The binder, a 120-residue nanobody, covers a surface of a bacterial prevent-host-death family protein made up of one face of an N-terminal helix, a neighbouring loop and the helix that follows that loop. All structures and binding changes described here are computational predictions, not experimental observations.

Target sequence: MTFKETVILAIKLAHRQQQELVVGREDGRWEIVPITDARSDQLRPSVIVTGAGLKYPEHEDLYARLVAEGA

Starting binder sequence: QVQLVESGGGVVQPGRSLRLSCAASGFTSSNGLMGWYRQAPGKQRELVASIILLGDITNYADSVKGRFTISRDNSKNTMYLQMNSLKPEDTAVYYCAKDIYVGGRLQDYWGQGTQVTVSS

Modelled complex:
Amino acid sequence: MTFKETVILAIKLAHRQQQELVVGREDGRWEIVPITDARSDQLRPSVIVTGAGLKYPEHEDLYARLVAEGA
Amino acid sequence: QVQLVESGGGVVQPGRSLRLSCAASGFTSSNGLMGWYRQAPGKQRELVASIILLGDITNYADSVKGRFTISRDNSKNTMYLQMNSLKPEDTAVYYCAKDIYVGGRLQDYWGQGTQVTVSS
């Protein structure tokens, strides 16, 4: 899945599960993990998603750049 | 200044349709959650439909599934609620709302409401 597709899926999951998730890069793949998962701070690059979208403005900026790059 | 303004309410017969609009201004992000809520006399405000703006992910209350459709236009400045097959039980004041993160905190913004009355 692309970064954009993974983020959209993660927002849907975060909304349903009422929890924050991290979308981040590992081993050439985009991964979705709960923010409480031990791996969450090891994924790079990464964004924090909630049921209302991206949590921080710097993650909105990163999202826009990665989507533009076709990641 | 951020602002939400509802329109499109009115009095209609059962089985008819209405389309509500929520015009948003002063918001700069394509992020956030928008929704329609309603409150009937003597009842608590309830969620009717919501849309997560990033990805256009929709959700509906069970009582309106298959009858109501939330959408927004290409400019992303206006949200709509298409209400088909209206019933007297849909009578309420309808509010649009937007939840956005500001500095990591979720903030909510509300419109003034528009009355929908379904009666013969």

Numbering runs sequentially along each chain, not by an antibody scheme. In the binder's CDR1, Ser29 hydrogen-bonds to target Glu60, while Asn31 lies against target Gly53, Leu54 and Glu60 and hydrogen-bonds to the backbone of that leucine. Binder Gly32 and Leu33 meet target Ala52. In CDR2, binder Ile52, Leu54 and Ile57 together cover target Ile8, Ile11, Lys12, His15, Leu54 and Tyr63. In CDR3, Tyr101 rests on target Thr50 and Lys55. Each mutant is made from, and compared with, the best design so far, called the parent.

## Mutant 1: Gly32→His

Gly32→His: predicted binding deteriorates versus the parent. Binder Gly32 makes a backbone-to-backbone hydrogen bond with target Ala52, and with histidine there the binder cannot be placed reliably. A ring may be too bulky where the main chains come so close.

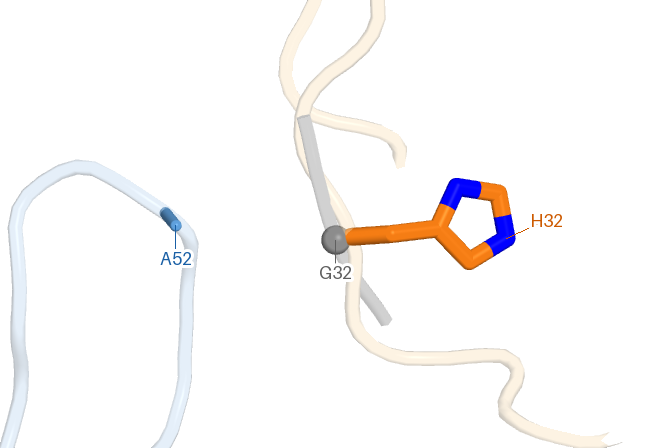
Gly32→His beside target Ala52, with the old residue in gray, the new side chain in orange and the target in blue. Throughout, dashed lines are the polar contacts of just the one model drawn; the description keeps to bonds found in a majority of the models.

## Mutant 2: Gly32→Met

As for Gly32→Met, the binder is predicted to end up binding worse. The backbone pairing with target Ala52 gives way to an uncertain pose. Methionine is flexible and nonpolar, so histidine's rigidity and polarity are unlikely to be the whole problem.

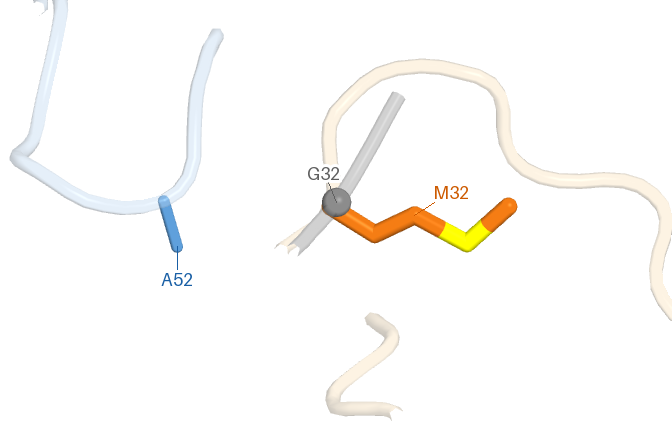
Gly32→Met, laid onto the parent's pose, with target Ala52.

## Mutant 3: Asp99→Gln

The model says Asp99→Gln strengthens the interface, and this mutant becomes the parent. In CDR3, Asp99 has no consistent contact with the target, and glutamine only grazes target Ala52. So light a touch hardly explains the gain, though removing a charge near a nonpolar contact may lower the cost of shedding water.

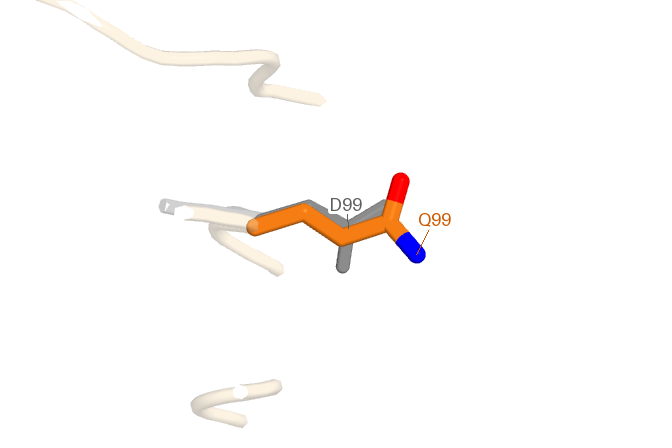
Asp99→Gln, with no target residue close enough to be drawn.

## Mutant 4: Ile52→Leu

Ile52→Leu: computed binding falls below the parent's. Binder Ile52 sits against target Ile11 and His15, whereas the leucine mutant has no dependable placement. The side chains are equal in size and both hydrophobic, which suggests that the position of the branch matters on this helix face.

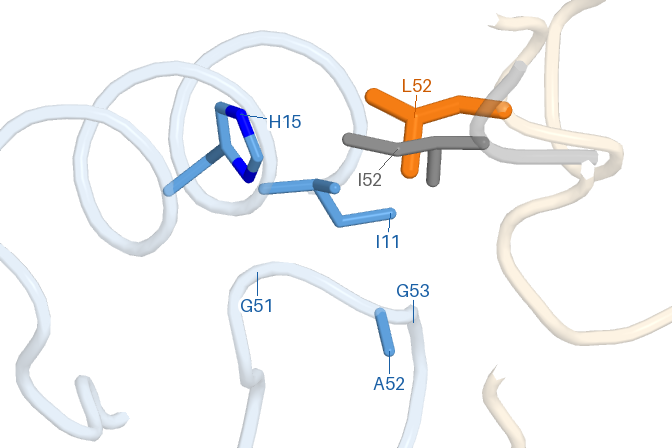
Ile52→Leu with target Ile11, His15, Gly51, Ala52 and Gly53.

## Mutant 5: Ser29→Lys

With Ser29→Lys, the binder is expected to bind about as well as before. Serine's hydrogen bond to target Glu60 is replaced by packing and a salt bridge with the same residue, and binder Asn31 also gains a hydrogen bond to it. The costs of desolvating and ordering lysine may cancel these additions. The parent keeps serine.

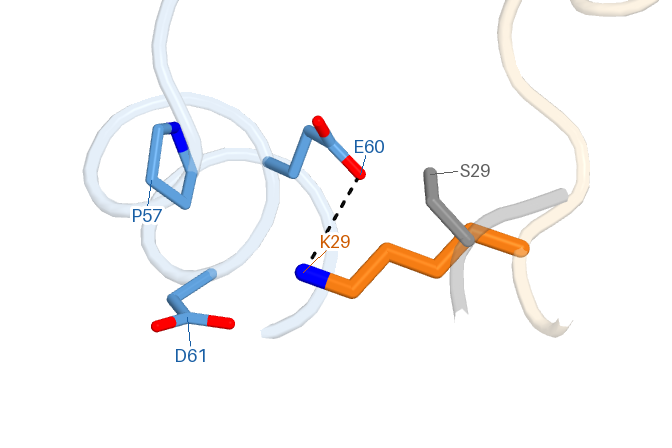
Ser29→Lys with target Pro57, Glu60 and Asp61.

## Mutant 6: Asn31→Thr

In the model, Asn31→Thr greatly weakens the interface. Asparagine fits against target Gly53, Leu54 and Glu60 and hydrogen-bonds to the loop backbone, while threonine leaves the pose unresolved. Its shorter, branched side chain probably cannot reproduce the amide's reach and geometry.

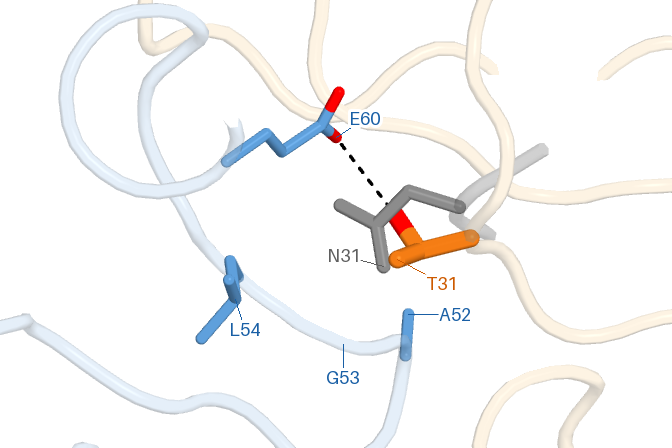
Asn31→Thr with target Ala52, Gly53, Leu54 and Glu60.

## Mutant 7: Gly32→Tyr

Gly32→Tyr: modelled binding is poorer than the parent's. No trustworthy arrangement replaces glycine's backbone bond to target Ala52. Histidine, methionine and tyrosine all fare alike, suggesting either too little room or a backbone shape that suits glycine.

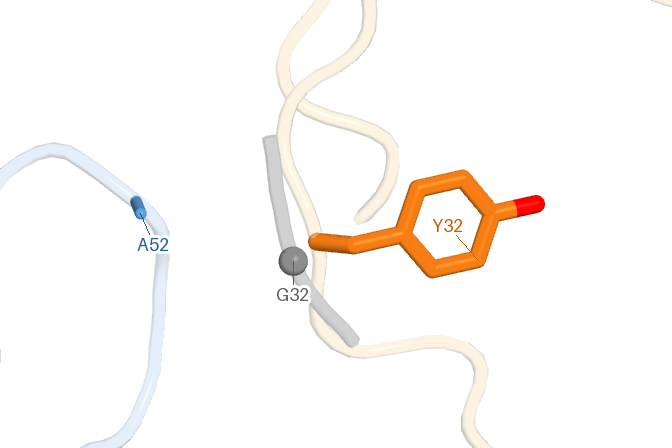
Gly32→Tyr beside target Ala52.

## Mutant 8: Leu33→Tyr

As for Leu33→Tyr, the binder comes out with weaker predicted binding. Leucine packs against target Ala52, but tyrosine only brushes it despite being larger. The rigid ring presumably cannot settle against this small residue as an aliphatic side chain can.

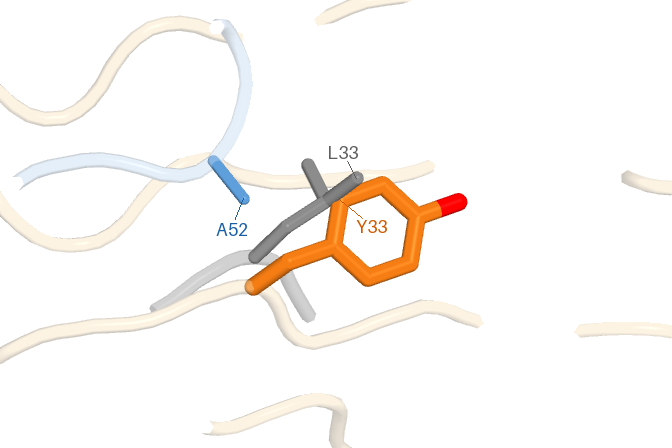
Leu33→Tyr beside target Ala52.

## Mutant 9: Leu33→Met

The model says Leu33→Met leaves the interface about as strong as before. Leucine's packing against target Ala52 becomes glancing contact with target Ala52 and His15, and binder Asn31 gains a hydrogen bond to target Glu60. These changes may offset one another, and the substitution is not carried forward.

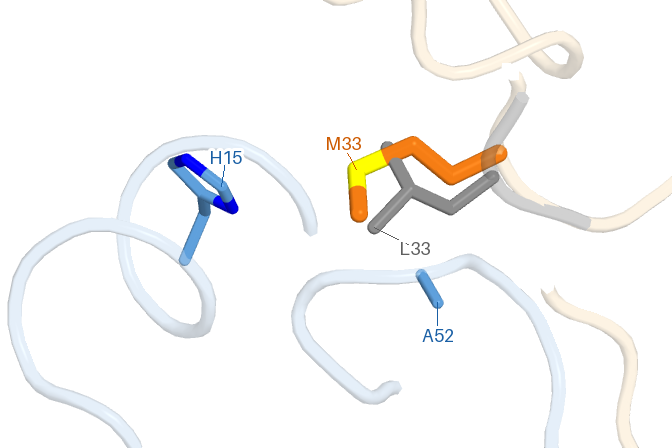
Leu33→Met with target His15 and Ala52.

## Mutant 10: Leu54→Ile

Leu54→Ile in the binder: predicted binding improves over the parent, and the substitution is kept. Both side chains contact the hydrophobic patch of target Ile11, Leu54 and Tyr63. Binder Asn31 gains its hydrogen bond to target Glu60, but that also happens in mutants 5 and 9 without a net benefit. A closer fit or a stiffer CDR2 is plausible, although the contacts do not establish either.

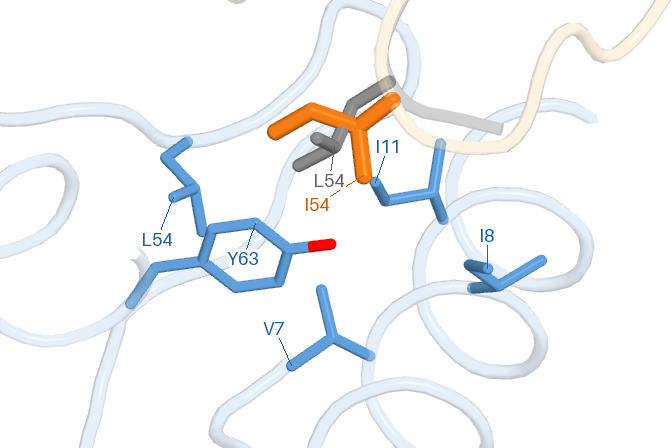
Binder Leu54→Ile with target Val7, Ile8, Ile11, Leu54 and Tyr63.

## Mutant 11: Ser29→Gly

With Ser29→Gly, the binder ends up with much the same computed binding, so the parent stands. The hydrogen bond to target Glu60 disappears, and glycine makes no lasting contact in its place. That bond apparently contributes little, perhaps because water can satisfy both partners.

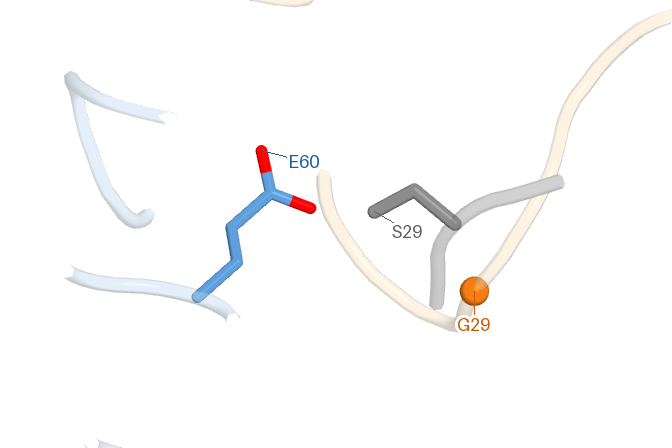
Ser29→Gly beside target Glu60.

## Mutant 12: Gly55→Met

According to the model, Gly55→Met weakens the interface severely. Binder Gly55 only skims target Ile8, yet the methionine mutant finds no convincing pose. Glycine may allow CDR2 to turn tightly beside the helix, where a long side chain would clash or displace binder Ile54 and Ile57.

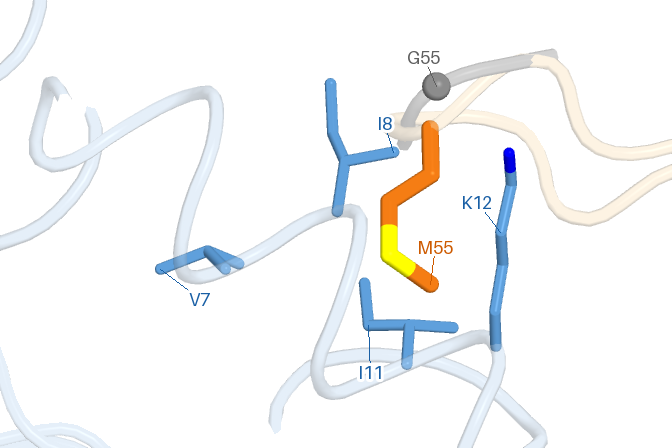
Gly55→Met, laid onto the parent's pose, with target Val7, Ile8, Ile11 and Lys12.

## Mutant 13: Ile54→Gln

Ile54→Gln: predicted binding deteriorates sharply versus the parent. Isoleucine covers target Ile11, Leu54 and Tyr63, and with glutamine the binder's placement becomes uncertain. Burying an amide against this largely nonpolar patch would likely sacrifice hydrogen bonds to water for little return.

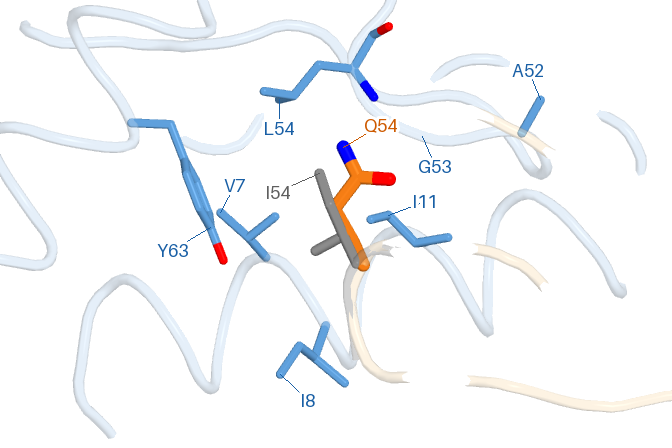
Binder Ile54→Gln with nearby target residues, including Ile11, Leu54 and Tyr63.

## Mutant 14: Ser29→Thr

As for Ser29→Thr, the binder is predicted to bind about as well as before. Threonine retains a hydroxyl and the hydrogen bond to target Glu60, and its extra methyl group adds no contact. Serine stays.

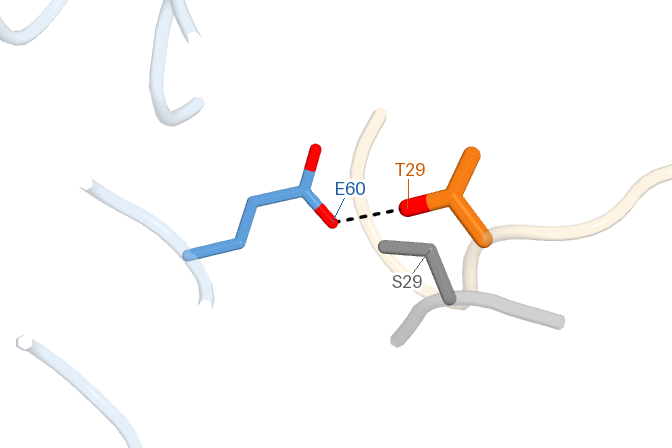
Ser29→Thr beside target Glu60.

## Mutant 15: Ile54→Met

The model says Ile54→Met weakens the interface. Methionine still reaches target Ile11, Leu54 and Tyr63, but binder Ile57 loses its packing against target Ile11. The longer side chain may push its neighbour away from the helix, so hydrophobicity alone seems insufficient here.

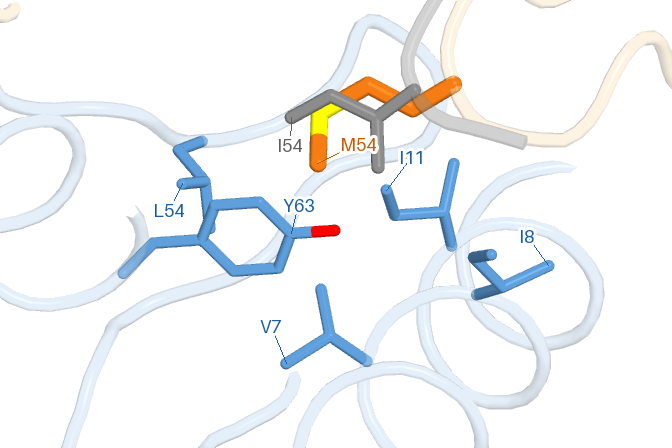
Binder Ile54→Met with target Val7, Ile8, Ile11, Leu54 and Tyr63.

## Mutant 16: Gly104→Asp

Gly104→Asp: computed binding declines relative to the parent. In CDR3, glycine lightly touches target Lys55 and Tyr56, while aspartate forms a salt bridge with the lysine and a hydrogen bond to the tyrosine. These contacts do not explain the loss. Desolvating the carboxylate or straining the loop may cost more than they return.

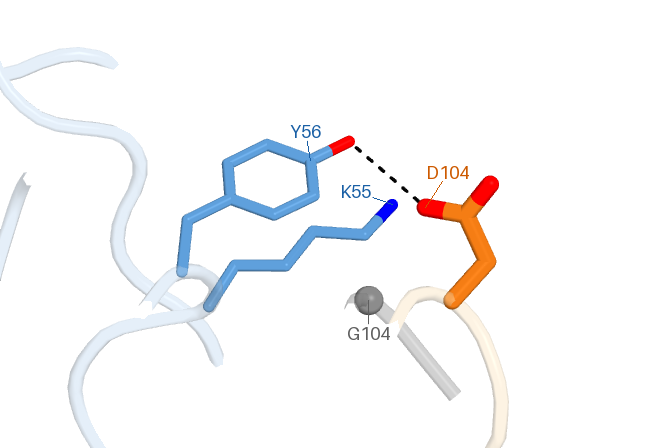
Gly104→Asp with target Lys55 and Tyr56.

## Mutant 17: Leu33→Val

With Leu33→Val, the binder ends up binding better in the prediction, and this mutant becomes the parent. Valine keeps the packing against target Ala52. Binder Tyr101 gains a hydrogen bond to target Thr50 and contact with target Leu54, and binder Leu106 now rests on target Ala52, while binder Asn31 loses its packing against target Gly53. The smaller side chain seems to let CDR3 settle closer to the target loop.

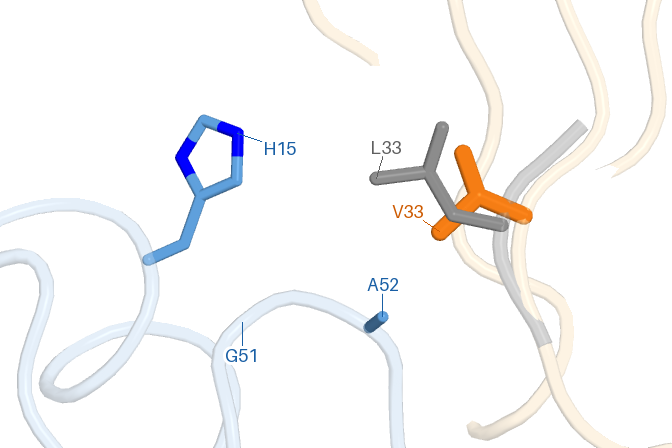
Leu33→Val with target His15, Gly51 and Ala52.

## Mutant 18: Asn31→Ile

In the model, Asn31→Ile weakens the interface by a large margin. The parent's asparagine lies against target Leu54 and Glu60, hydrogen-bonding to the leucine's backbone and to the glutamate. Isoleucine's side chain can make neither bond, and no reliable pose emerges. As with threonine, losing the amide and adding a β-branch could both contribute.

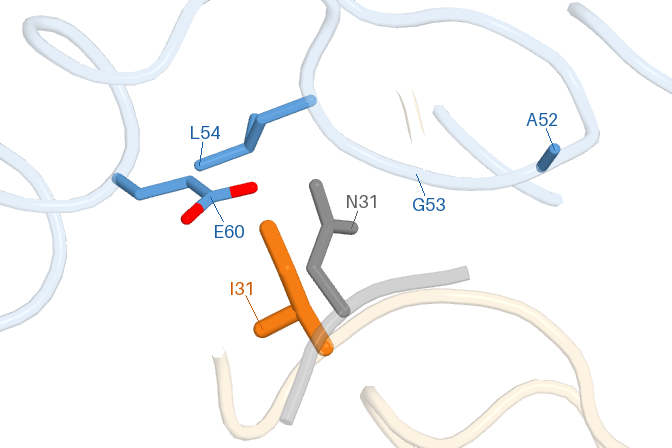
Asn31→Ile with target Ala52, Gly53, Leu54 and Glu60.

## What the target wants

The best design is mutant 17, which carries Leu33→Val + Leu54→Ile + Asp99→Gln. Its predicted binding is far better than the starting binder's, and its interface is modelled with confidence.

Final binder sequence: QVQLVESGGGVVQPGRSLRLSCAASGFTSSNGVMGWYRQAPGKQRELVASIILIGDITNYADSVKGRFTISRDNSKNTMYLQMNSLKPEDTAVYYCAKQIYVGGRLQDYWGQGTQVTVSS

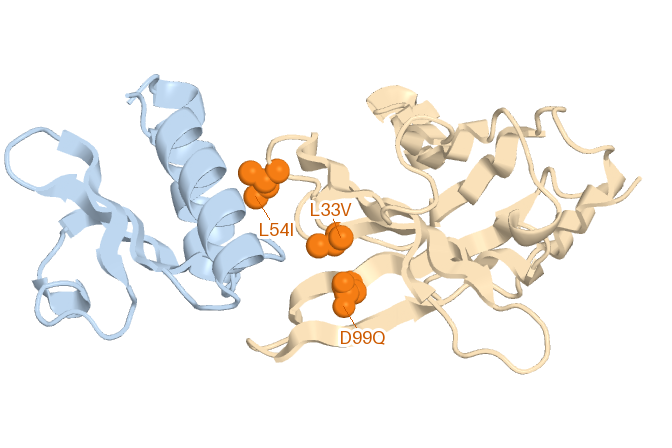
The whole final complex, with the target in pale blue, the binder in pale orange and the side chains that differ from the start as orange spheres.

Against the target's N-terminal helix, the predictions favor branched hydrophobic side chains, with binder Ile52, Ile54 and Ile57 gathered around target Ile11. Isoleucine is preferred to leucine at binder positions 52 and 54, and at 54 methionine is worse and glutamine far worse. Along the target loop, they favor Asn31 for its hydrogen-bonding amide, Gly32 for the close backbone approach, and a compact Val33, with Tyr101 and Leu106 packed alongside. Ile57, Tyr101 and Leu106 are never substituted, so their importance is inferred from contacts alone.

Elsewhere in the binder, the predictions prefer neutral glutamine to aspartate at 99, while position 29 accepts serine, threonine, glycine or lysine about equally. They argue against bulky replacements for Gly32 or Gly55, threonine or isoleucine at 31, tyrosine at 33 and aspartate at 104. Neither new salt bridge, to target Glu60 or Lys55, improves predicted binding, so this surface appears to reward close nonpolar fit and preserved hydrogen bonds to its backbone more than added charge pairs.